Biochemist: The target is a DUF86 domain-containing protein from Eubacteriales, with this sequence: MILNIDYDKVRNKLLFIQENLKKLEELRNFTKEEFLNDFRNVDSAKYLLQTSIEAMLDIANHIIARNRWGKVESNRDSFEILHQNRIIDKNDIETYFLMAKFRNRIVHMYIEVDNETIYNVLQNNLKDIKRFVDTISMNI

The binder is a nanobody, numbered sequentially along its chain, and it starts as: QLQLVESGGGLVQAGGSLRLSCTASGSTFYMGWFRQGPGKEREFVAYIFILTGSTYYADSVKGRFTISRDNAKNTLYLQMNSLKSEDTAVYYCAAKSLDEPRPDVWGKGTRVTVSS

This is the structural model for those sequences.
Amino acid sequence: MILNIDYDKVRNKLLFIQENLKKLEELRNFTKEEFLNDFRNVDSAKYLLQTSIEAMLDIANHIIARNRWGKVESNRDSFEILHQNRIIDKNDIETYFLMAKFRNRIVHMYIEVDNETIYNVLQNNLKDIKRFVDTISMNI
Amino acid sequence: QLQLVESGGGLVQAGGSLRLSCTASGSTFYMGWFRQGPGKEREFVAYIFILTGSTYYADSVKGRFTISRDNAKNTLYLQMNSLKSEDTAVYYCAAKSLDEPRPDVWGKGTRVTVSS
């Protein structure tokens, strides 16, 4: 598949996500007790997850805009449009939408995210970020 | 231009092991192995995604073959254990350049023959 994209911008965002994933894997290696006992672990994980998900959204919206696949009014629209254009699998629409909602909760000053939830995301959802990176690298 | 050089092919008895190597001349998003058996179409064997470390295998080789990469040497490996006669094929290295928006690049192949 050949996409109309700014190749360097997309590649550099994928490399940025890769660097974040390396650090997130280090944080994943802590036990729950070790992770929760140090606010620096929790705050680092929040930042790395937030900026990785932001980069994913930036890539999705860049691809949609450059190929003129329509106007994005919500994060769910972004992933639905990517699926309609055969970039991501149908099963990933909901997964990536939930990640975008999770990112919104992390950055919202008046909504607390339970620190155990951050740890559970480290244990269970890094594979979803990796799958996005792999999928985009195959399409650019 | 990204170039790929395979090595490690040869003759091996069924049940034996062999390790294939592929050296890349540049950075890649992913590298993998494909194979073409006598009278057959080329088929997927395994991929490794460089940025994430993710690996994927064809069902026919799962549990027997292991793909890996030495980043310092820019070299892809395929460890093939419990070889069967149906694994006889020319094995091709393939990769996607990180530096240029190009179709996958292919090596010239290395022959593996598994005798019964």

Where does it sit?

Structural biologist: On a mostly helical surface that includes target Y7, R11, L14, L15 and Q18, and several residues from K130 to I140. The structures and binding outcomes here are all predictions from a scored model of the interface, not measurements.

Biochemist: What does Y30F+F49V do?

Structural biologist: It is predicted to be strongly deleterious, so the start remains our baseline. Binder Y30 rests on target M138, and binder F49 on target D134 and M138. With a hydroxyl and a ring removed, the candidate has no reliable placement, and neither swap can be blamed alone.

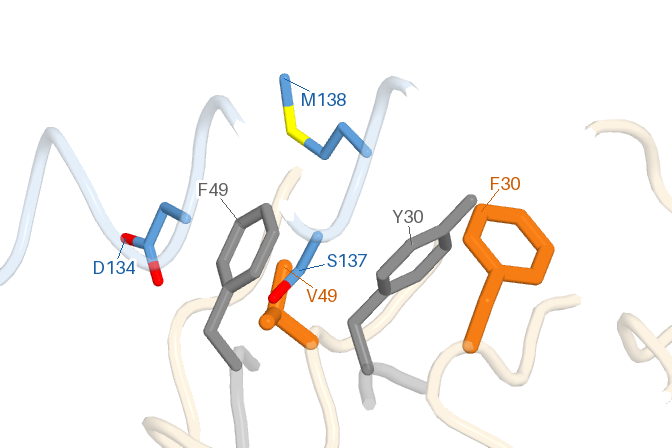
Y30F+F49V near target D134, S137 and M138, with old side chains gray, new ones orange and target residues blue. In every panel, a dashed line is a polar contact in that particular model; the text goes by what most predictions agree on, which may be fewer bonds.

Biochemist: And F29L?

Structural biologist: That is a better predicted binder and becomes the baseline. The phenylalanine touches target Y7, R11, L14, S137 and I140. The smaller leucine keeps only S137 and I140, and binder L51 also loses target L15. These losses don't explain the gain.

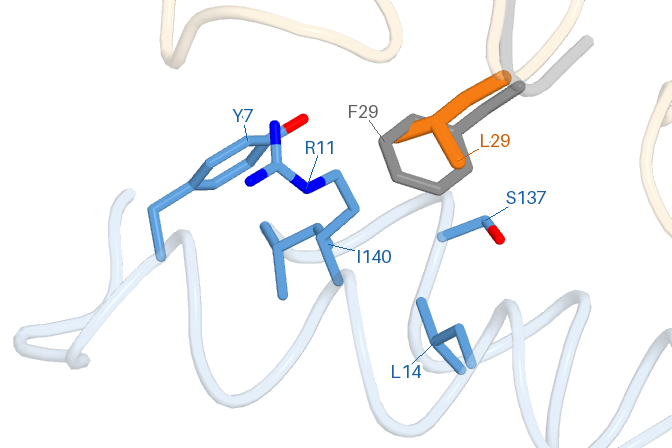
F29L beside target Y7, R11, L14, S137 and I140.

Biochemist: How does P101I fare?

Structural biologist: It is far inferior by the score and is dropped. Both residues lie against target Y7, so the contacts offer no explanation. Proline's restraint on the binder loop may matter, or isoleucine's branched shape may fit poorly.

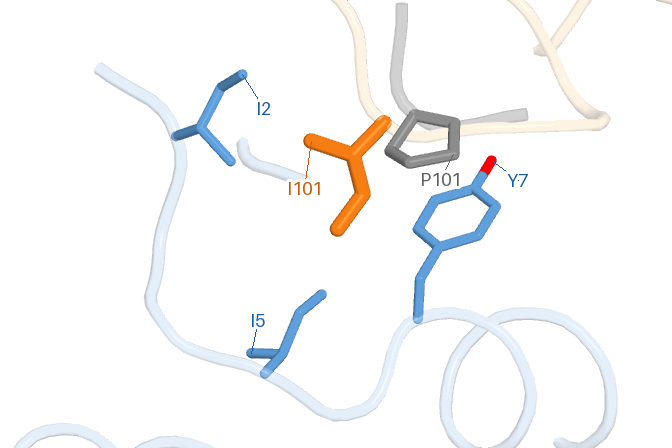
P101I with target I2, I5 and Y7.

Biochemist: What about T52Y+D99W?

Structural biologist: A much poorer predicted binder, so the baseline stands. Binder T52 nestles against target K130, V133 and D134 and hydrogen-bonds to D134, while the backbone of binder D99 bonds to target R11. The candidate cannot be placed with confidence. Tyrosine may be too large for threonine's niche, but the tryptophan could also contribute.

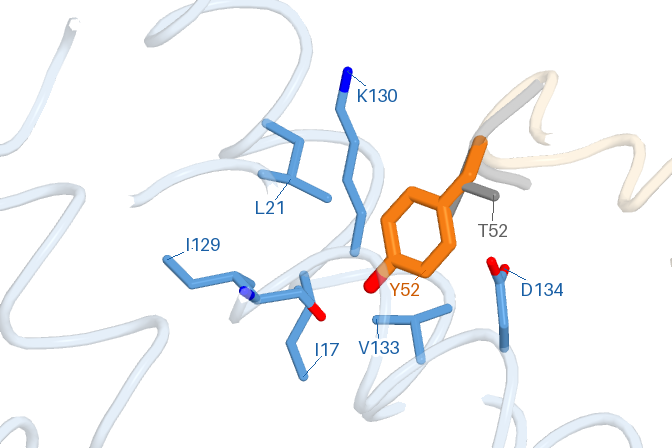
T52Y laid onto the earlier design's pose, with target I17, L21, I129, K130, V133 and D134.

Biochemist: What happens with S54G?

Structural biologist: It is predicted to be highly deleterious, and serine stays. Its hydroxyl hydrogen-bonds to target D134, which glycine only grazes. Binder Y56 gains a bond to D134, apparently without making up the loss.

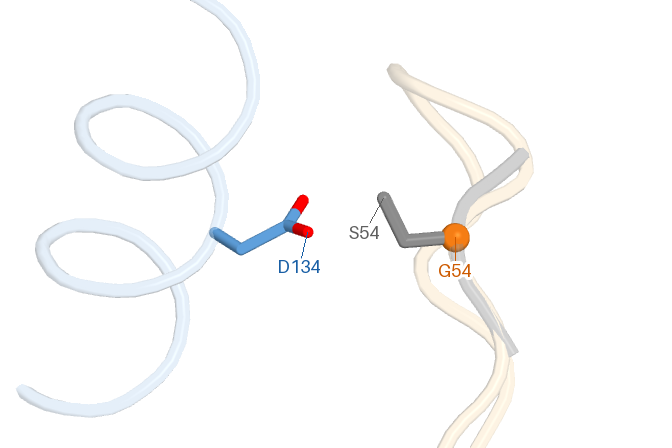
S54G next to target D134.

Biochemist: And D99S+D104N?

Structural biologist: The pair is far inferior by the score and is set aside. Binder position 99 keeps its backbone bond to target R11, and position 104 has no stable target contact either way. Binder L51 does lose a backbone bond to target Q18. Removing two negative charges might shift the loops, but the cause is unclear.

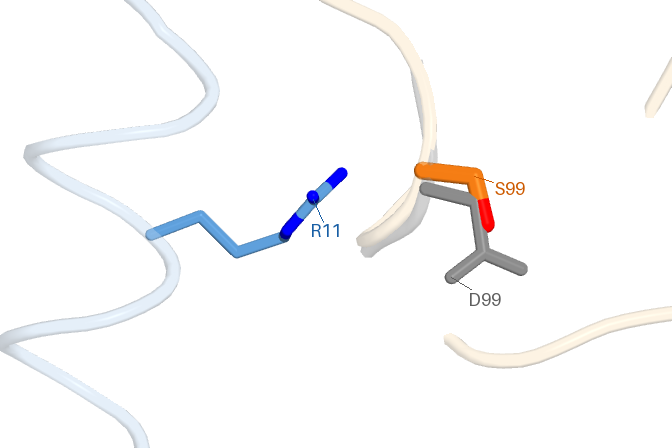
D99S beside target R11.

Biochemist: What does P101Y give?

Structural biologist: It is predicted to be beneficial and joins F29L in the baseline. Where proline meets only target Y7, tyrosine also reaches I2, I5 and I140 and hydrogen-bonds to the backbone of target L3. A long side chain with a polar tip seems to suit this spot, covering hydrophobic residues while reaching the main chain.

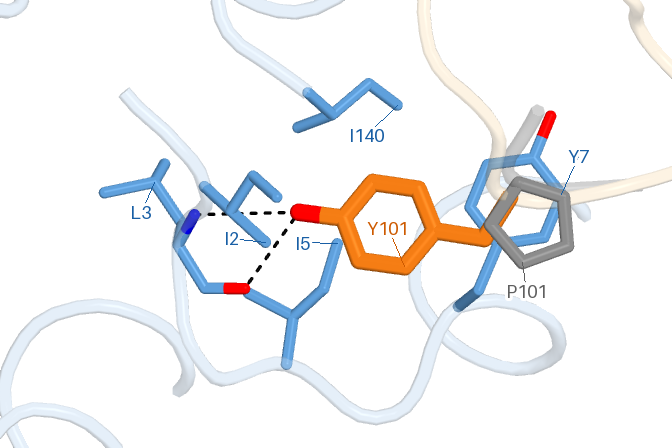
P101Y among target I2, L3, I5, Y7 and I140.

Biochemist: How about L51D?

Structural biologist: That candidate is a far poorer predicted binder, so leucine remains. It sits against target L14, Q18 and V133, with its backbone bonded to Q18. Aspartate yields no dependable pose, plausibly because burying a charge in that largely hydrophobic patch is costly.

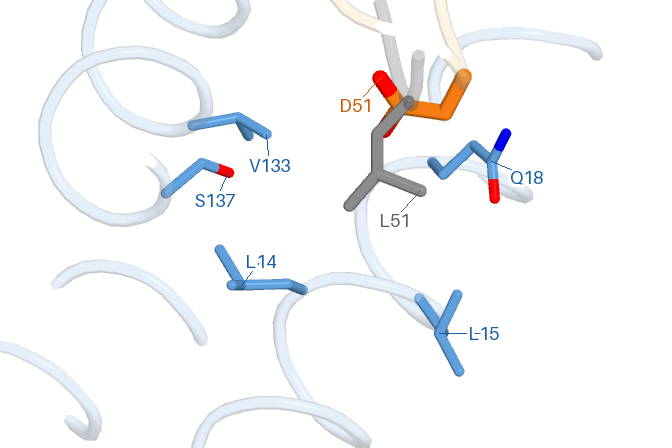
L51D laid onto the earlier design's pose, with target L14, L15, Q18, V133 and S137.

Biochemist: And Y30L+Y101R?

Structural biologist: It is superior by the score, and both swaps enter the baseline. Binder L30 keeps target M138 but gives up S137. Binder R101 loses target I2 but retains I5, Y7, I140 and the bond to the L3 backbone; arginine, like tyrosine, offers a nonpolar stretch ending in a hydrogen-bond donor. Binder L98 also gains target L15. The credit can't be divided between the swaps.

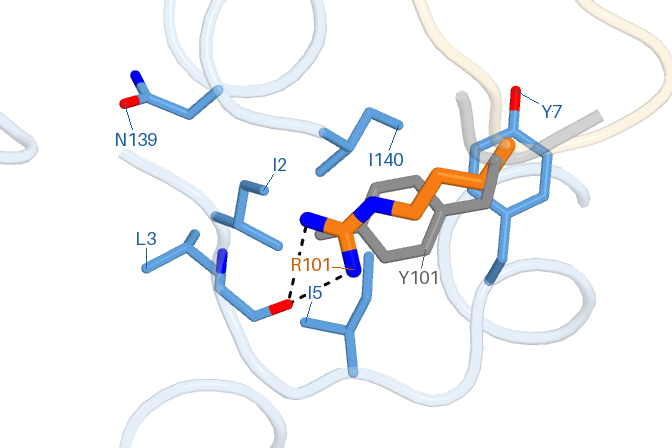
Y101R among target I2, L3, I5, Y7, N139 and I140.

Biochemist: What comes of L51Q+Y56H?

Structural biologist: It is predicted to be strongly deleterious and isn't kept. No trustworthy pose emerges. Binder Y56 only brushes target D134, whereas binder L51 lies against target L14, Q18 and V133. A polar residue at 51 is the likelier culprit, given L51D, though this pair doesn't isolate it.

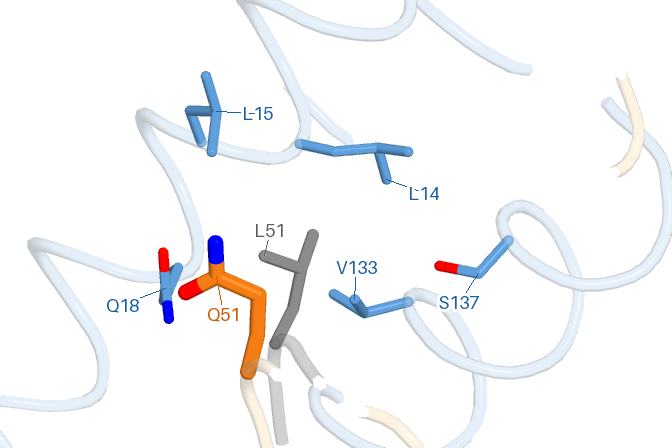
L51Q laid onto the earlier design's pose, with target L14, L15, Q18, V133 and S137.

Biochemist: And D99S by itself?

Structural biologist: It is predicted to be neutral, so the baseline keeps aspartate. The bond to target R11 uses the binder's backbone and survives the swap. That casts suspicion on D104N, or the combination, in the earlier pair, although the baseline has since changed.

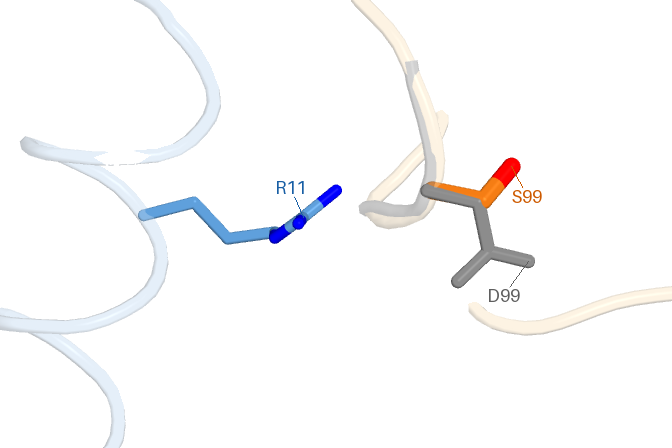
D99S with target R11.

Biochemist: How does R101L compare?

Structural biologist: It is inferior by the score, and arginine stays. Leucine touches only target Y7, losing I5, I140 and the bond to the L3 backbone, presumably for lack of reach and a donor. Binder K96 picks up target M138, which seems not to compensate.

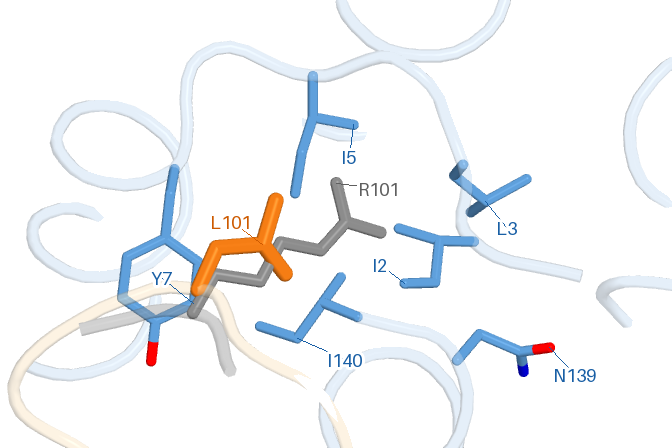
R101L among target I2, L3, I5, Y7, N139 and I140.

Biochemist: What about S54V?

Structural biologist: A much poorer predicted binder, leaving the baseline unchanged. It has no convincing placement. Valine, like glycine, lacks the hydroxyl that bonds to target D134, which suggests that bond matters.

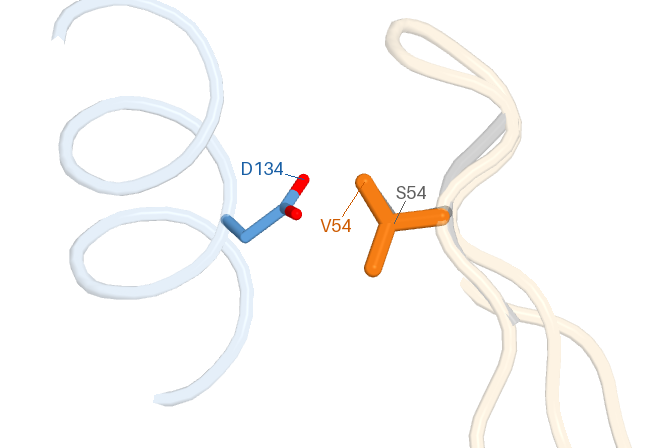
S54V laid onto the earlier design's pose, beside target D134.

Biochemist: And T52S?

Structural biologist: It is predicted to be severely deleterious, so threonine is retained. Serine still has a hydroxyl to offer target D134, yet the pose becomes uncertain. Threonine's methyl probably helps fill the space by target K130 and V133, or orients the hydroxyl.

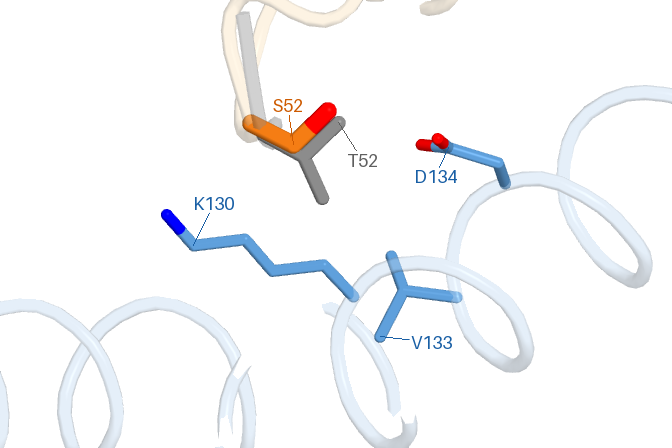
T52S laid onto the earlier design's pose, with target K130, V133 and D134.

Biochemist: What does L51S+T52S do?

Structural biologist: It is far inferior by the score and is discarded. Both swaps trim nonpolar surface that meets target V133 and its neighbors, and no reliable pose results. T52S alone already carries a large penalty, so the share from L51S is unknown.

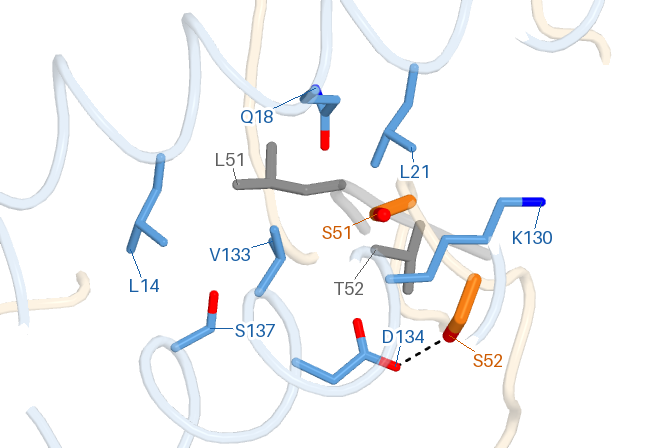
L51S+T52S with target L14, Q18, L21, K130, V133, D134 and S137.

Biochemist: Which design comes out best overall?

Structural biologist: The one carrying F29L+Y30L+P101R. It is a far better predicted binder than the start, with a confidently modelled interface. Its sequence is: QLQLVESGGGLVQAGGSLRLSCTASGSTLLMGWFRQGPGKEREFVAYIFILTGSTYYADSVKGRFTISRDNAKNTLYLQMNSLKSEDTAVYYCAAKSLDERRPDVWGKGTRVTVSS

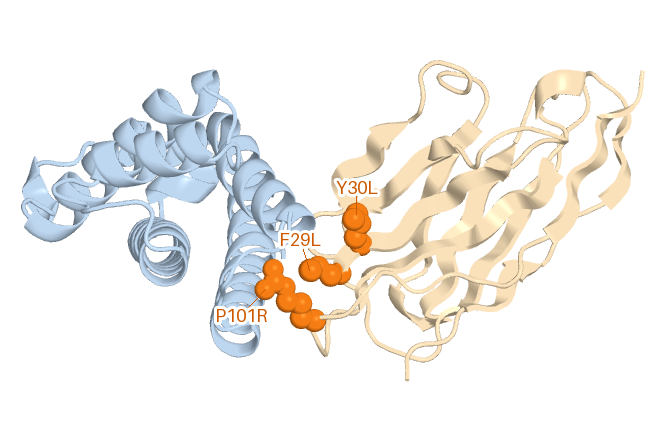
The whole final complex, with the target pale blue, the binder pale orange and side chains that differ from the start as orange spheres.

Biochemist: So what does this target want from a binder?

Structural biologist: The predictions favor hydrophobic leucine at binder position 51 against target L14 and V133, with threonine at 52 and serine at 54 both hydrogen-bonding to target D134. At binder 101 they favor a long side chain with a donor tip, arginine or tyrosine, that covers target I5, Y7 and I140 and reaches the L3 backbone. Leucine suits binder 29, by target S137 and I140. In the best model, binder L30, Y47 and F49 gather around target M138, while the backbone of binder 97 to 99 bonds to target Y7 and R11.

They disfavor charge, and probably polarity generally, at binder 51, resizing the threonine at 52, losing the hydroxyl at 54, and isoleucine or leucine at 101. Shrinking binder F49 or replacing D104 also looks risky, though that evidence comes only from paired swaps.